Tuning a minibinder against Acinetobacter Immunity protein 26

The surface that this binder covers on Immunity protein 26, from Acinetobacter, spans helices, strands and loops, and mixes charged side chains with aliphatic and aromatic ones. All structures and binding effects described here are computed, not measured.

Target sequence: MAINKRIKRKEGDITLIKLSNNSFCYGRVLAAPLFAFYNLNTSQPLLDIDQIIGKNVLFKVWVMKHAITSSRWEIIGNRNLDSNLISFPLFFKQDMFTKEFAIYDSRTSLEISAGYDECKSLERAAVWEPEHIEDRLKDFFEGNANKWVESLKPKL

Starting binder, 66 residues: MKFSDEELTNIVEALLEILLVGDTDPEEDKEIKQIIKSIFKQNPDFRFDSNYVFGSPAFIASVQEQ

Folding the sequences together gives this model.
């Protein structure tokens, strides 16, 4: 009988993300609940961790932990996080009623009033489902707009 | 006897935080998601402000559109 242990989210883990039988992307587990996703799309699984983490990061967003704990994204290795992955990115919020923008610092939970131009280059302070990340990655590498990214952009 | 919109917001936010960082397995997470769906179904006039950090915007939108 196989030991049935819970998979735990662990900082520094590298994940293999299968988009199709011939398309794979890669993520990195950062400080909870943050993930980074690499600018790397391969036709076969690449298991050489050092090649993966040597690529530029496309984006960092919050992702539901079941991406890991359900085994949806396979853990293929771990490396210590360097300083550019330990820092917390800024996000934006837009008030549902007033439509006013704020820059959100997740380290401190502080909100600073902002304008549209300051927010349009930031990710929205929102948590992503892993399957929507997969759609985003697929759309990016196929050169298409992604509906979740579009829905989360700041609105005038 | 009924929860206020503020109380419902606090409850949903707490459940979403468990889904995000809680020590729960996938089966427990499914149960929590079902509770959130039931809250929206039983409170059709309640509108959860998805501008808060917790929860998937697509998930929340789907349960609100019921």
């Amino acid at each position: 009988m196989a030991i049935n242990k819970r998979i735990k989210r662990k900082e520094g883990d590298i994940t293999l993300i299968k988009l199709s039988n011939n398309s794979f992307c890669y993520g990195r587990v950062l400080a909870a609940p943050l993930f980074a996703f690499y600018n790397l799309n391969t036709s076969q699984p690449l298991l050489d961790i050092d090649q993966i983490i040597g690529k530029n990061v496309l984006f960092k967003v919050w992702v539901m932990k079941h991406a890991i704990t359900s085994s949806r994204w396979e853990i293929i290795g771990n490396r210590n996080l360097d300083s550019n992955l330990i820092s917390f990115p800024l996000f934006f919020k837009q008030d549902m009623f007033t439509k006013e923008f704020a820059i959100y610092d997740s380290r401190t939970s502080l909100e600073i009033s902002a304008g549209y131009d300051e927010c349009k280059s930031l990710e929205r302070a929102a948590v992503w489902e892993p399957e929507h990340i997969e759609d985003r990655l697929k759309d990016f590498f196929e050169g298409n707009a992604n509906k979740w990214v579009e829905s989360l952009k700041p609105k005038l | 006897m009924k929860f206020s919109d503020e109380e419902l917001t606090n409850i949903v936010e707490a459940l979403l935080e468990i889904l995000l960082v809680g020590d729960t397995d996938p089966e427990e997470d499914k149960e929590i998601k079902q509770i959130i769906k039931s809250i929206f179904k039983q409170n059709p006039d309640f509108r959860f402000d998805s501008n808060y950090v917790f929860g998937s915007p697509a998930f929340i939108a789907s349960v609100q559109e019921q």

At the start, the end of the binder's first helix lies against target P33, M64 and V127. The next loop and second helix face target R6, K65 and S70, while a later loop and the third helix reach target W62, Y104 and W148. Each design is made from, and compared with, the best one so far, called the reference.

1. What happens to predicted affinity when P26D and A58P are introduced into the starting binder? Result: It rises, and this design becomes the reference. In the second helix, D26 keeps proline's contact with target S70 and adds T69. In the third, position 58 moves from target W148 to E129. The binder shifts, trading the backbone hydrogen bonds from its I18 and L19 to target K65 for one from its T24. Either mutation could be responsible for the gain.

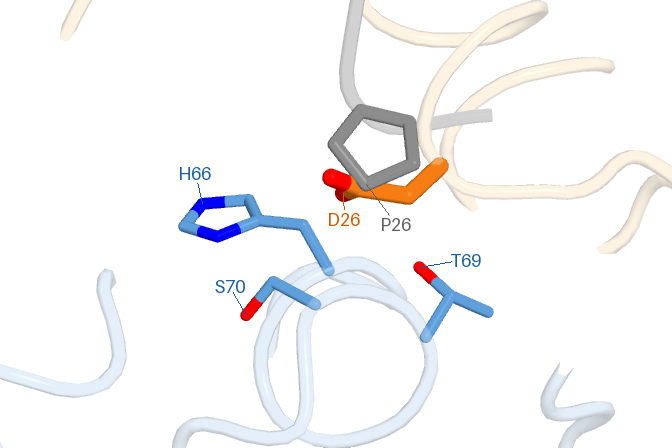
P26D near target H66, T69 and S70, with the old side chain in gray, the new one in orange and target residues in blue. Throughout, dashed lines are the polar contacts of just the one model drawn; the discussion ignores those that don't recur across predictions.

2. Do D25Y and D29Y together improve or worsen predicted binding? Result: They worsen it greatly. In the reference, binder D25 in the loop and D29 in the second helix form salt bridges with target R6 and K65, respectively. Tyrosine has no charge to offer either partner, which probably matters, although this design cannot be placed reliably enough to read its contacts.

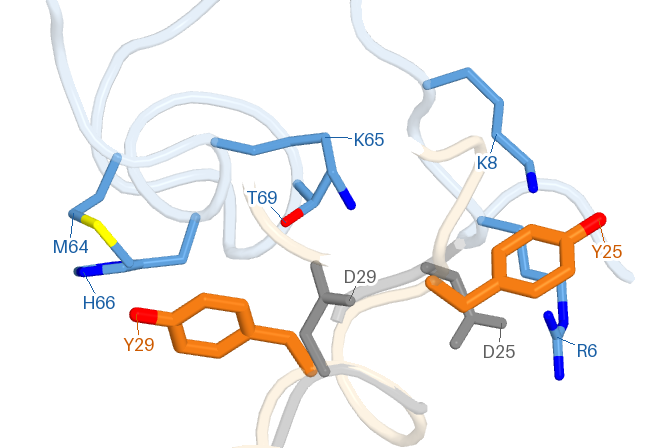
D25Y and D29Y, shown with target R6, K8, K65 and their neighbors.

3. If only designs predicted to improve binding qualify, does the pair F54V and S56F make the cut? Result: It does not; predicted binding goes down. In the later loop, F54 rests against target P33 and W62, whereas V54 meets R124 and L152 in a shifted pose. F56 gains contacts that serine lacks, with target M64 and V127, but binder V53 loses its hold on target Y104. The new contacts apparently do not repay the lost ones.

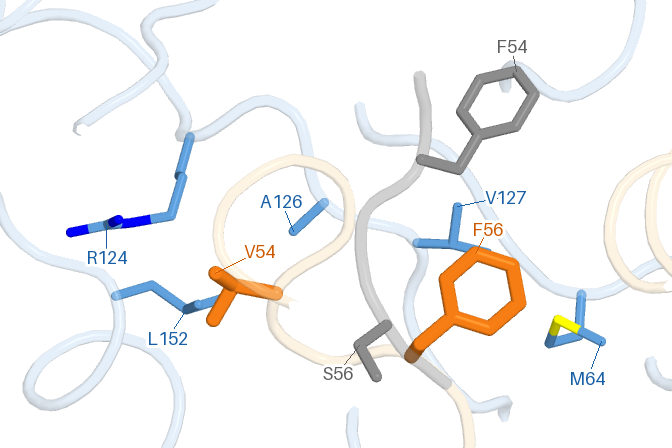
F54V and S56F, shown with target M64, R124, V127 and L152.

4. Suppose G22D goes in: what happens to binding? Result: Predicted binding decreases sharply. Binder G22, just past the first helix, hydrogen bonds through its backbone to target K65. An acid near a lysine sounds attractive, yet no dependable pose emerges. The turn may need a backbone shape that glycine adopts more easily than other residues.

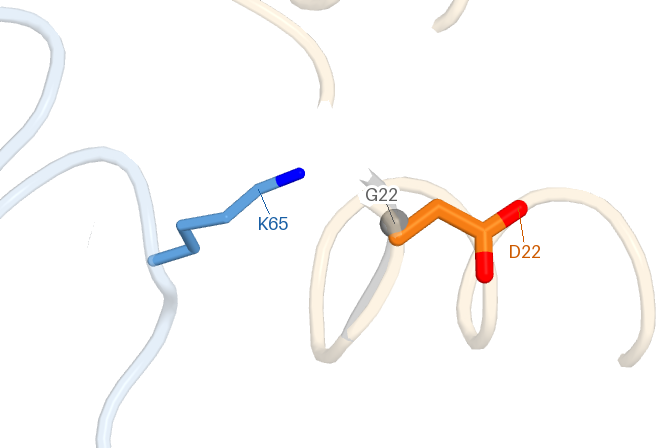
G22D, shown with target K65.

5. How does affinity respond to D29K? Result: It is predicted to fall steeply. The mutation replaces the second helix's salt-bridge partner for target K65 with another positive charge, and the binder's placement becomes uncertain. Together with design 2, this suggests that position 29 needs its negative charge.

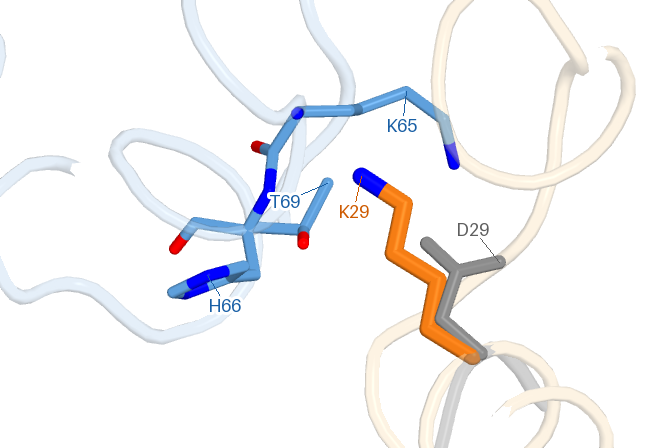
D29K, shown with target K65, H66 and T69.

6. Does D26N help or hurt binding? Result: It hurts predicted binding. Asparagine is about the size of aspartate but neutral, and it keeps the contact with target S70 while losing T69. The pose shifts, and binder F54 leaves target P33 and W62. Aspartate may be better at stabilizing the start of the second helix, where a negative charge is generally favorable.

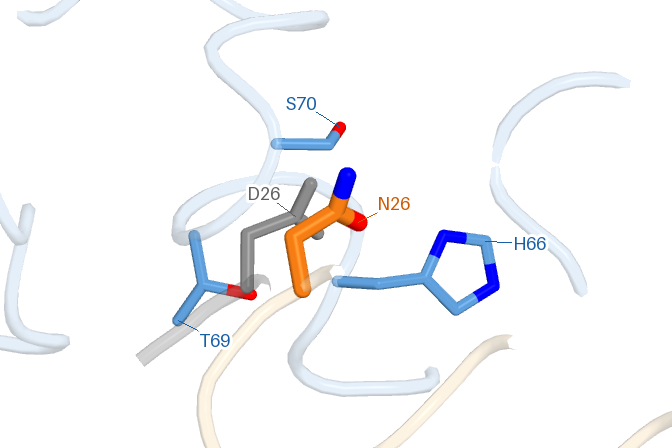
D26N, shown with target H66, T69 and S70.

7. Does T24E qualify as an improvement? Result: It does not; computed binding goes down. In the loop, binder T24 hydrogen bonds to target K65 through both its backbone and its hydroxyl. Glutamate may be too long to reproduce that close arrangement, though the modelled complex is too uncertain to show what it does instead.

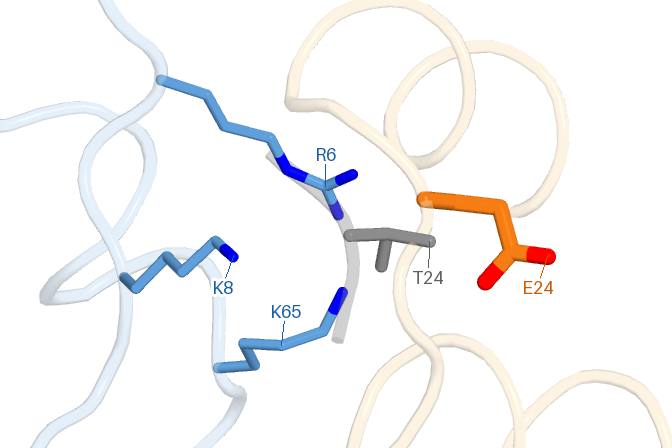
T24E, shown with target R6, K8 and K65.

8. Say S56F is introduced alone: where does binding go? Result: It is predicted to decrease. Binder S56 has no lasting target contact in the reference, while F56 makes a main-chain hydrogen bond with target A125. Elsewhere, binder L20 gains target P33 and binder D26 loses target T69. These contacts do not clearly explain the drop, but a bulky ring may fit this loop poorly.

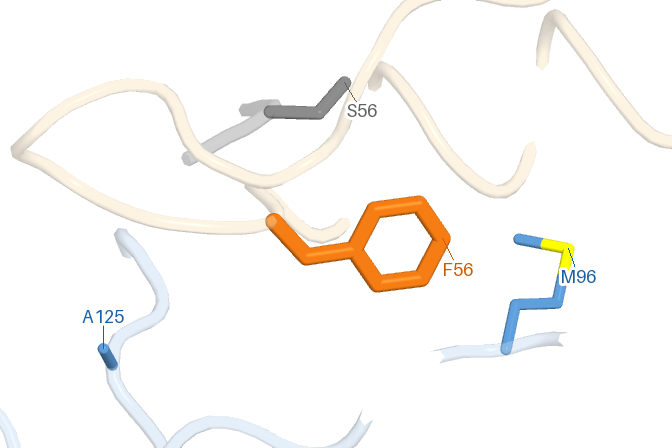
S56F, shown with target M96 and A125.

9. What happens to affinity with V53S? Result: Predicted affinity falls. In the later loop, V53 lies against target Y104 and S106, and its backbone hydrogen bonds to Y104. Serine keeps no consistent contact, which suggests that valine's nonpolar branches help seat the loop beside the aromatic ring.

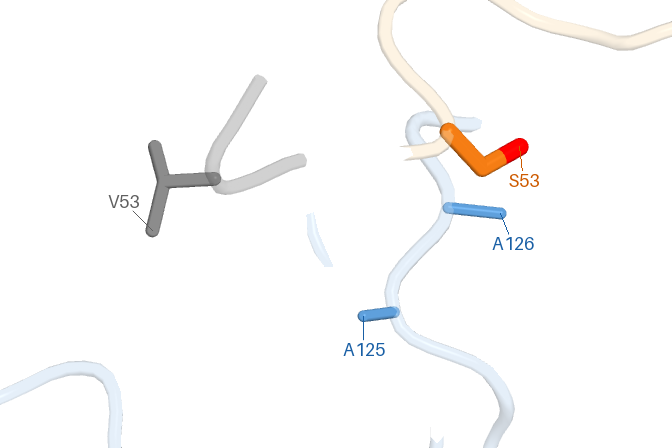
V53S, shown with target A125 and A126.

10. Is binding better or worse with P57S and S62E? Result: It is predicted to be better, and this design becomes the reference. Loop residue P57 touches target M64, whereas S57 lies against target V127 and hydrogen bonds to its backbone. In the third helix, E62 reaches partners that serine does not, hydrogen bonding to target H132 and leaning on W148. The pose shifts, and binder I18 and L19 regain their backbone bonds to target K65. Both new side chains plausibly help, but their effects are not separated.

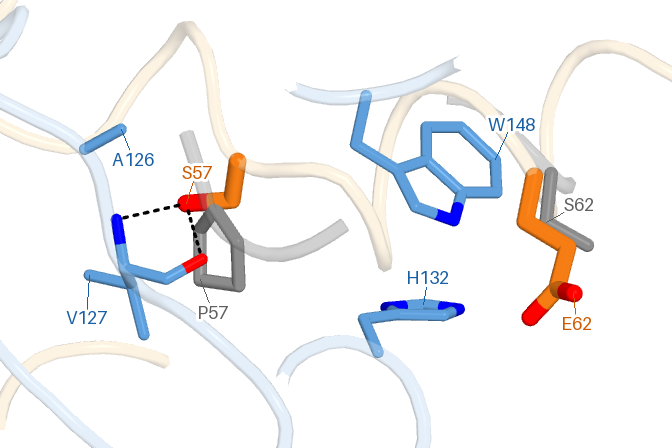
P57S and S62E, shown with target A126, V127, H132 and W148.

11. With room only for predicted gains, does Y52R earn a place? Result: It does; predicted binding goes up, and the reference now includes R52. Tyrosine and arginine at this loop position both merely graze target K93, and the contact gained lies elsewhere, between binder F59 and target E129. The local contacts do not explain the improvement.

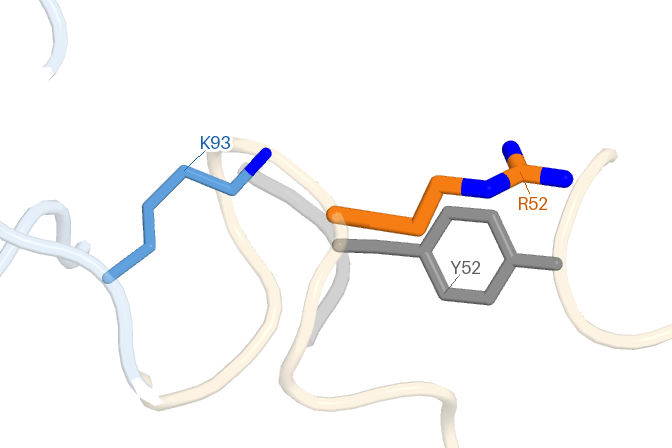
Y52R, shown with target K93.

12. If L19W comes next, what happens to binding? Result: Modelled binding decreases greatly. In the first helix, L19 rests on target M64 and shares a main-chain hydrogen bond with K65. Tryptophan still touches M64 and also reaches target H66 and E129. However, binder L20 loses target W62 and V63, and binder K33 loses its hydrogen bond to target H66. The large ring seems to win contacts at its neighbors' expense.

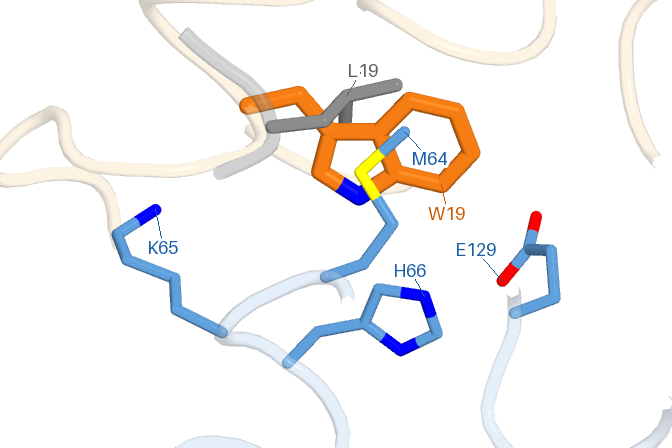
L19W, shown with target M64, K65, H66 and E129.

13. What do G22K and P58Y do to affinity? Result: Predicted affinity falls a long way. In the reference, P58 of the third helix nestles among target W128, H132, W148 and L152, and tyrosine keeps only H132 and W148. K22 retains the backbone bond to target K65, but binder I18 and L19 lose theirs. A disturbed turn, a poor fit at position 58, or both could be the cause.

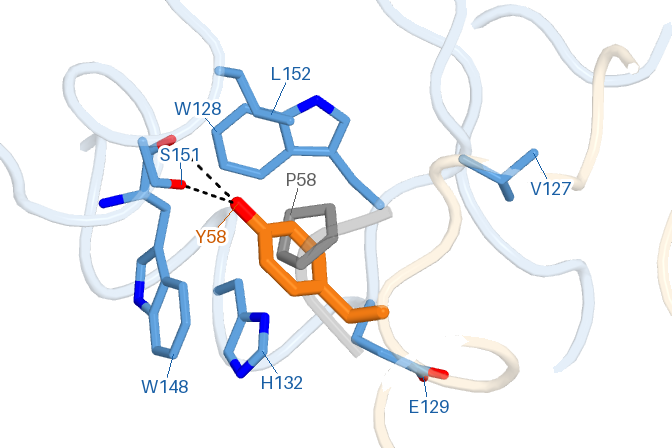
P58Y, shown with target W128, H132, W148, L152 and their neighbors.

14. Does S56G improve or worsen binding? Result: It improves predicted binding greatly, and this design becomes the reference. Before the mutation, binder S56 touches and hydrogen bonds to target R124, while glycine only brushes target R124, A125, A126 and L152. Added contacts therefore do not account for the gain. Glycine may let the loop bend or settle with less strain, which would also fit the decline with phenylalanine here.

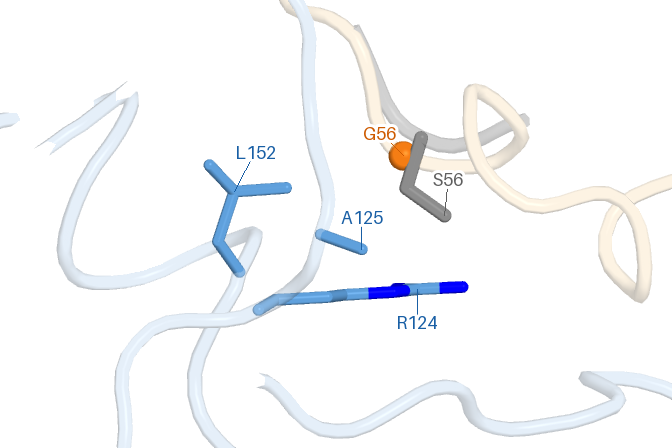
S56G, shown with target R124, A125 and L152.

15. If a design must improve predicted binding to be kept, does F48R pass? Result: It does not; predicted binding goes far down. Neither side chain holds a contact with the target from this loop position. Nearby, however, binder S50 loses its packing and hydrogen bond with target M96, and binder N51 loses its backbone bond to target K93. Phenylalanine may support the loop from within the binder.

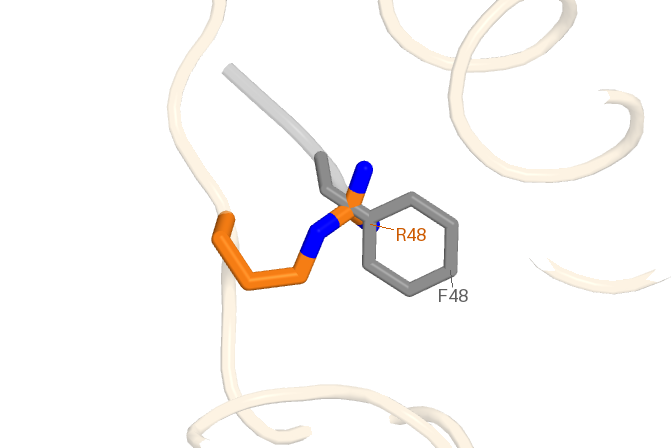
F48R in the binder, with no target residue near enough to draw.

16. Suppose F48R is combined with D49A: what happens then? Result: Predicted binding decreases sharply. R48 now touches target F97, while position 49 stays out of the interface as either aspartate or alanine. Binder S50 and N51 lose the same contacts as in design 15, so removing the neighboring acid does not appear to offset F48R.

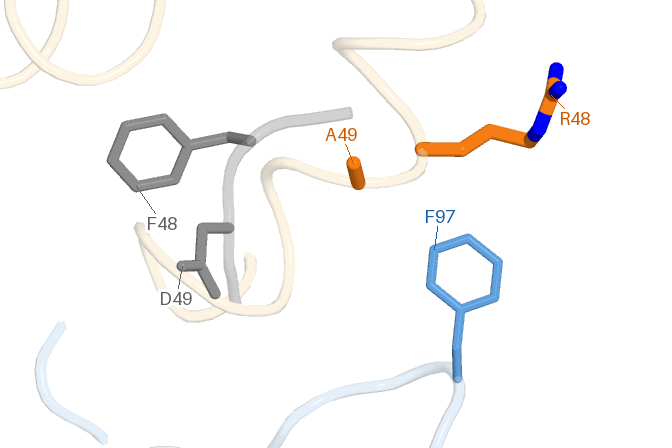
F48R and D49A, shown with target F97.

17. How does affinity change with K33I and V53D? Result: It is expected to fall steeply. In the second helix, K33 hydrogen bonds to target H66 and forms a salt bridge with E129, both of which isoleucine scarcely reaches. D53 gives up valine's packing against target W62 and Y104 for a salt bridge with target K93, but also sits near the negative charge of target E111. Both mutations plausibly cost something, and design 9 likewise points to a nonpolar residue at position 53.

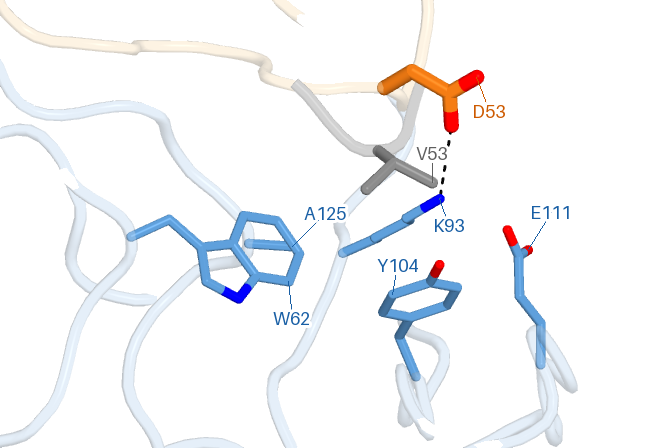
V53D, shown with target W62, K93, Y104 and E111.

18. Do E17D and I18L strengthen or weaken binding? Result: Neither; the prediction looks neutral, and the reference is unchanged. Both are conservative mutations in the first helix. Position 17 has no regular target partner with either acid, and position 18 bonds to target K65 through its backbone, which leucine does too. Contacts from binder V21 to target A32 and from binder F59 to target E129 disappear without evident cost.

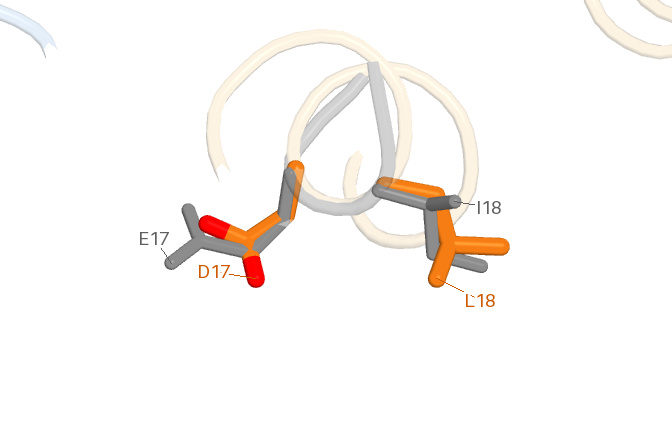
E17D and I18L in the binder, with no target residue near enough to draw.

19. Do T24S and F48R together qualify as a gain? Result: They do not; computed binding drops greatly. S24 keeps threonine's hydrogen bond to target K65 and adds one from its backbone, while R48 only skims target M96. Despite some gains elsewhere, binder G22, D23 and V53 lose contacts with target K65, R6 and Y104, respectively. F48R alone already causes a large predicted loss, so the effect of T24S remains unknown.

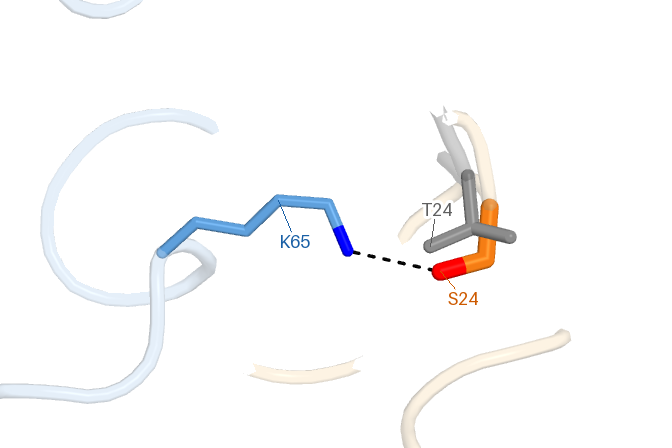
T24S, shown with target K65.

The best design overall is design 14, which carries P26D, Y52R, S56G, P57S, A58P and S62E. It is predicted to bind far better than the starting binder, and its interface is modelled with confidence.

Final sequence: MKFSDEELTNIVEALLEILLVGDTDDEEDKEIKQIIKSIFKQNPDFRFDSNRVFGGSPFIAEVQEQ

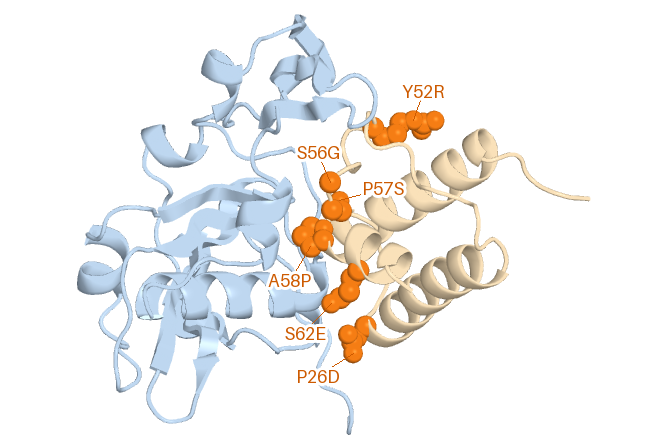
The whole final complex, with the target in pale blue, the binder in pale orange and side chains that differ from the start as orange spheres.

The predictions favor a binder that surrounds target K65 with backbone hydrogen bonds from positions 18, 19 and 22, a short hydroxyl side chain at 24 and an acid at 29. Glycine is favored at binder position 22, aspartate at 23 pairs with target R6, and aspartate does better than asparagine at 26. Binder K33 supplies a positive partner for target E129.

They also favor closely fitted nonpolar side chains: binder L19 and L20 around target M64, P33 and V127, binder V53 and F54 against target W62, and a compact proline at 58 among target W128, H132 and W148. Glycine is preferred at binder position 56, while S57 and E62, favored as a pair, offer hydrogen bonds to the target's V127 backbone and H132. Arginine beats tyrosine at binder position 52 for reasons the contacts leave open.

In the binder, the predictions argue against extra bulk at 19 or 56, a polar residue at 53, glutamate at 24 and a reversed charge at 29. They also favor keeping F48 over arginine, even though it has no steady contact with the target.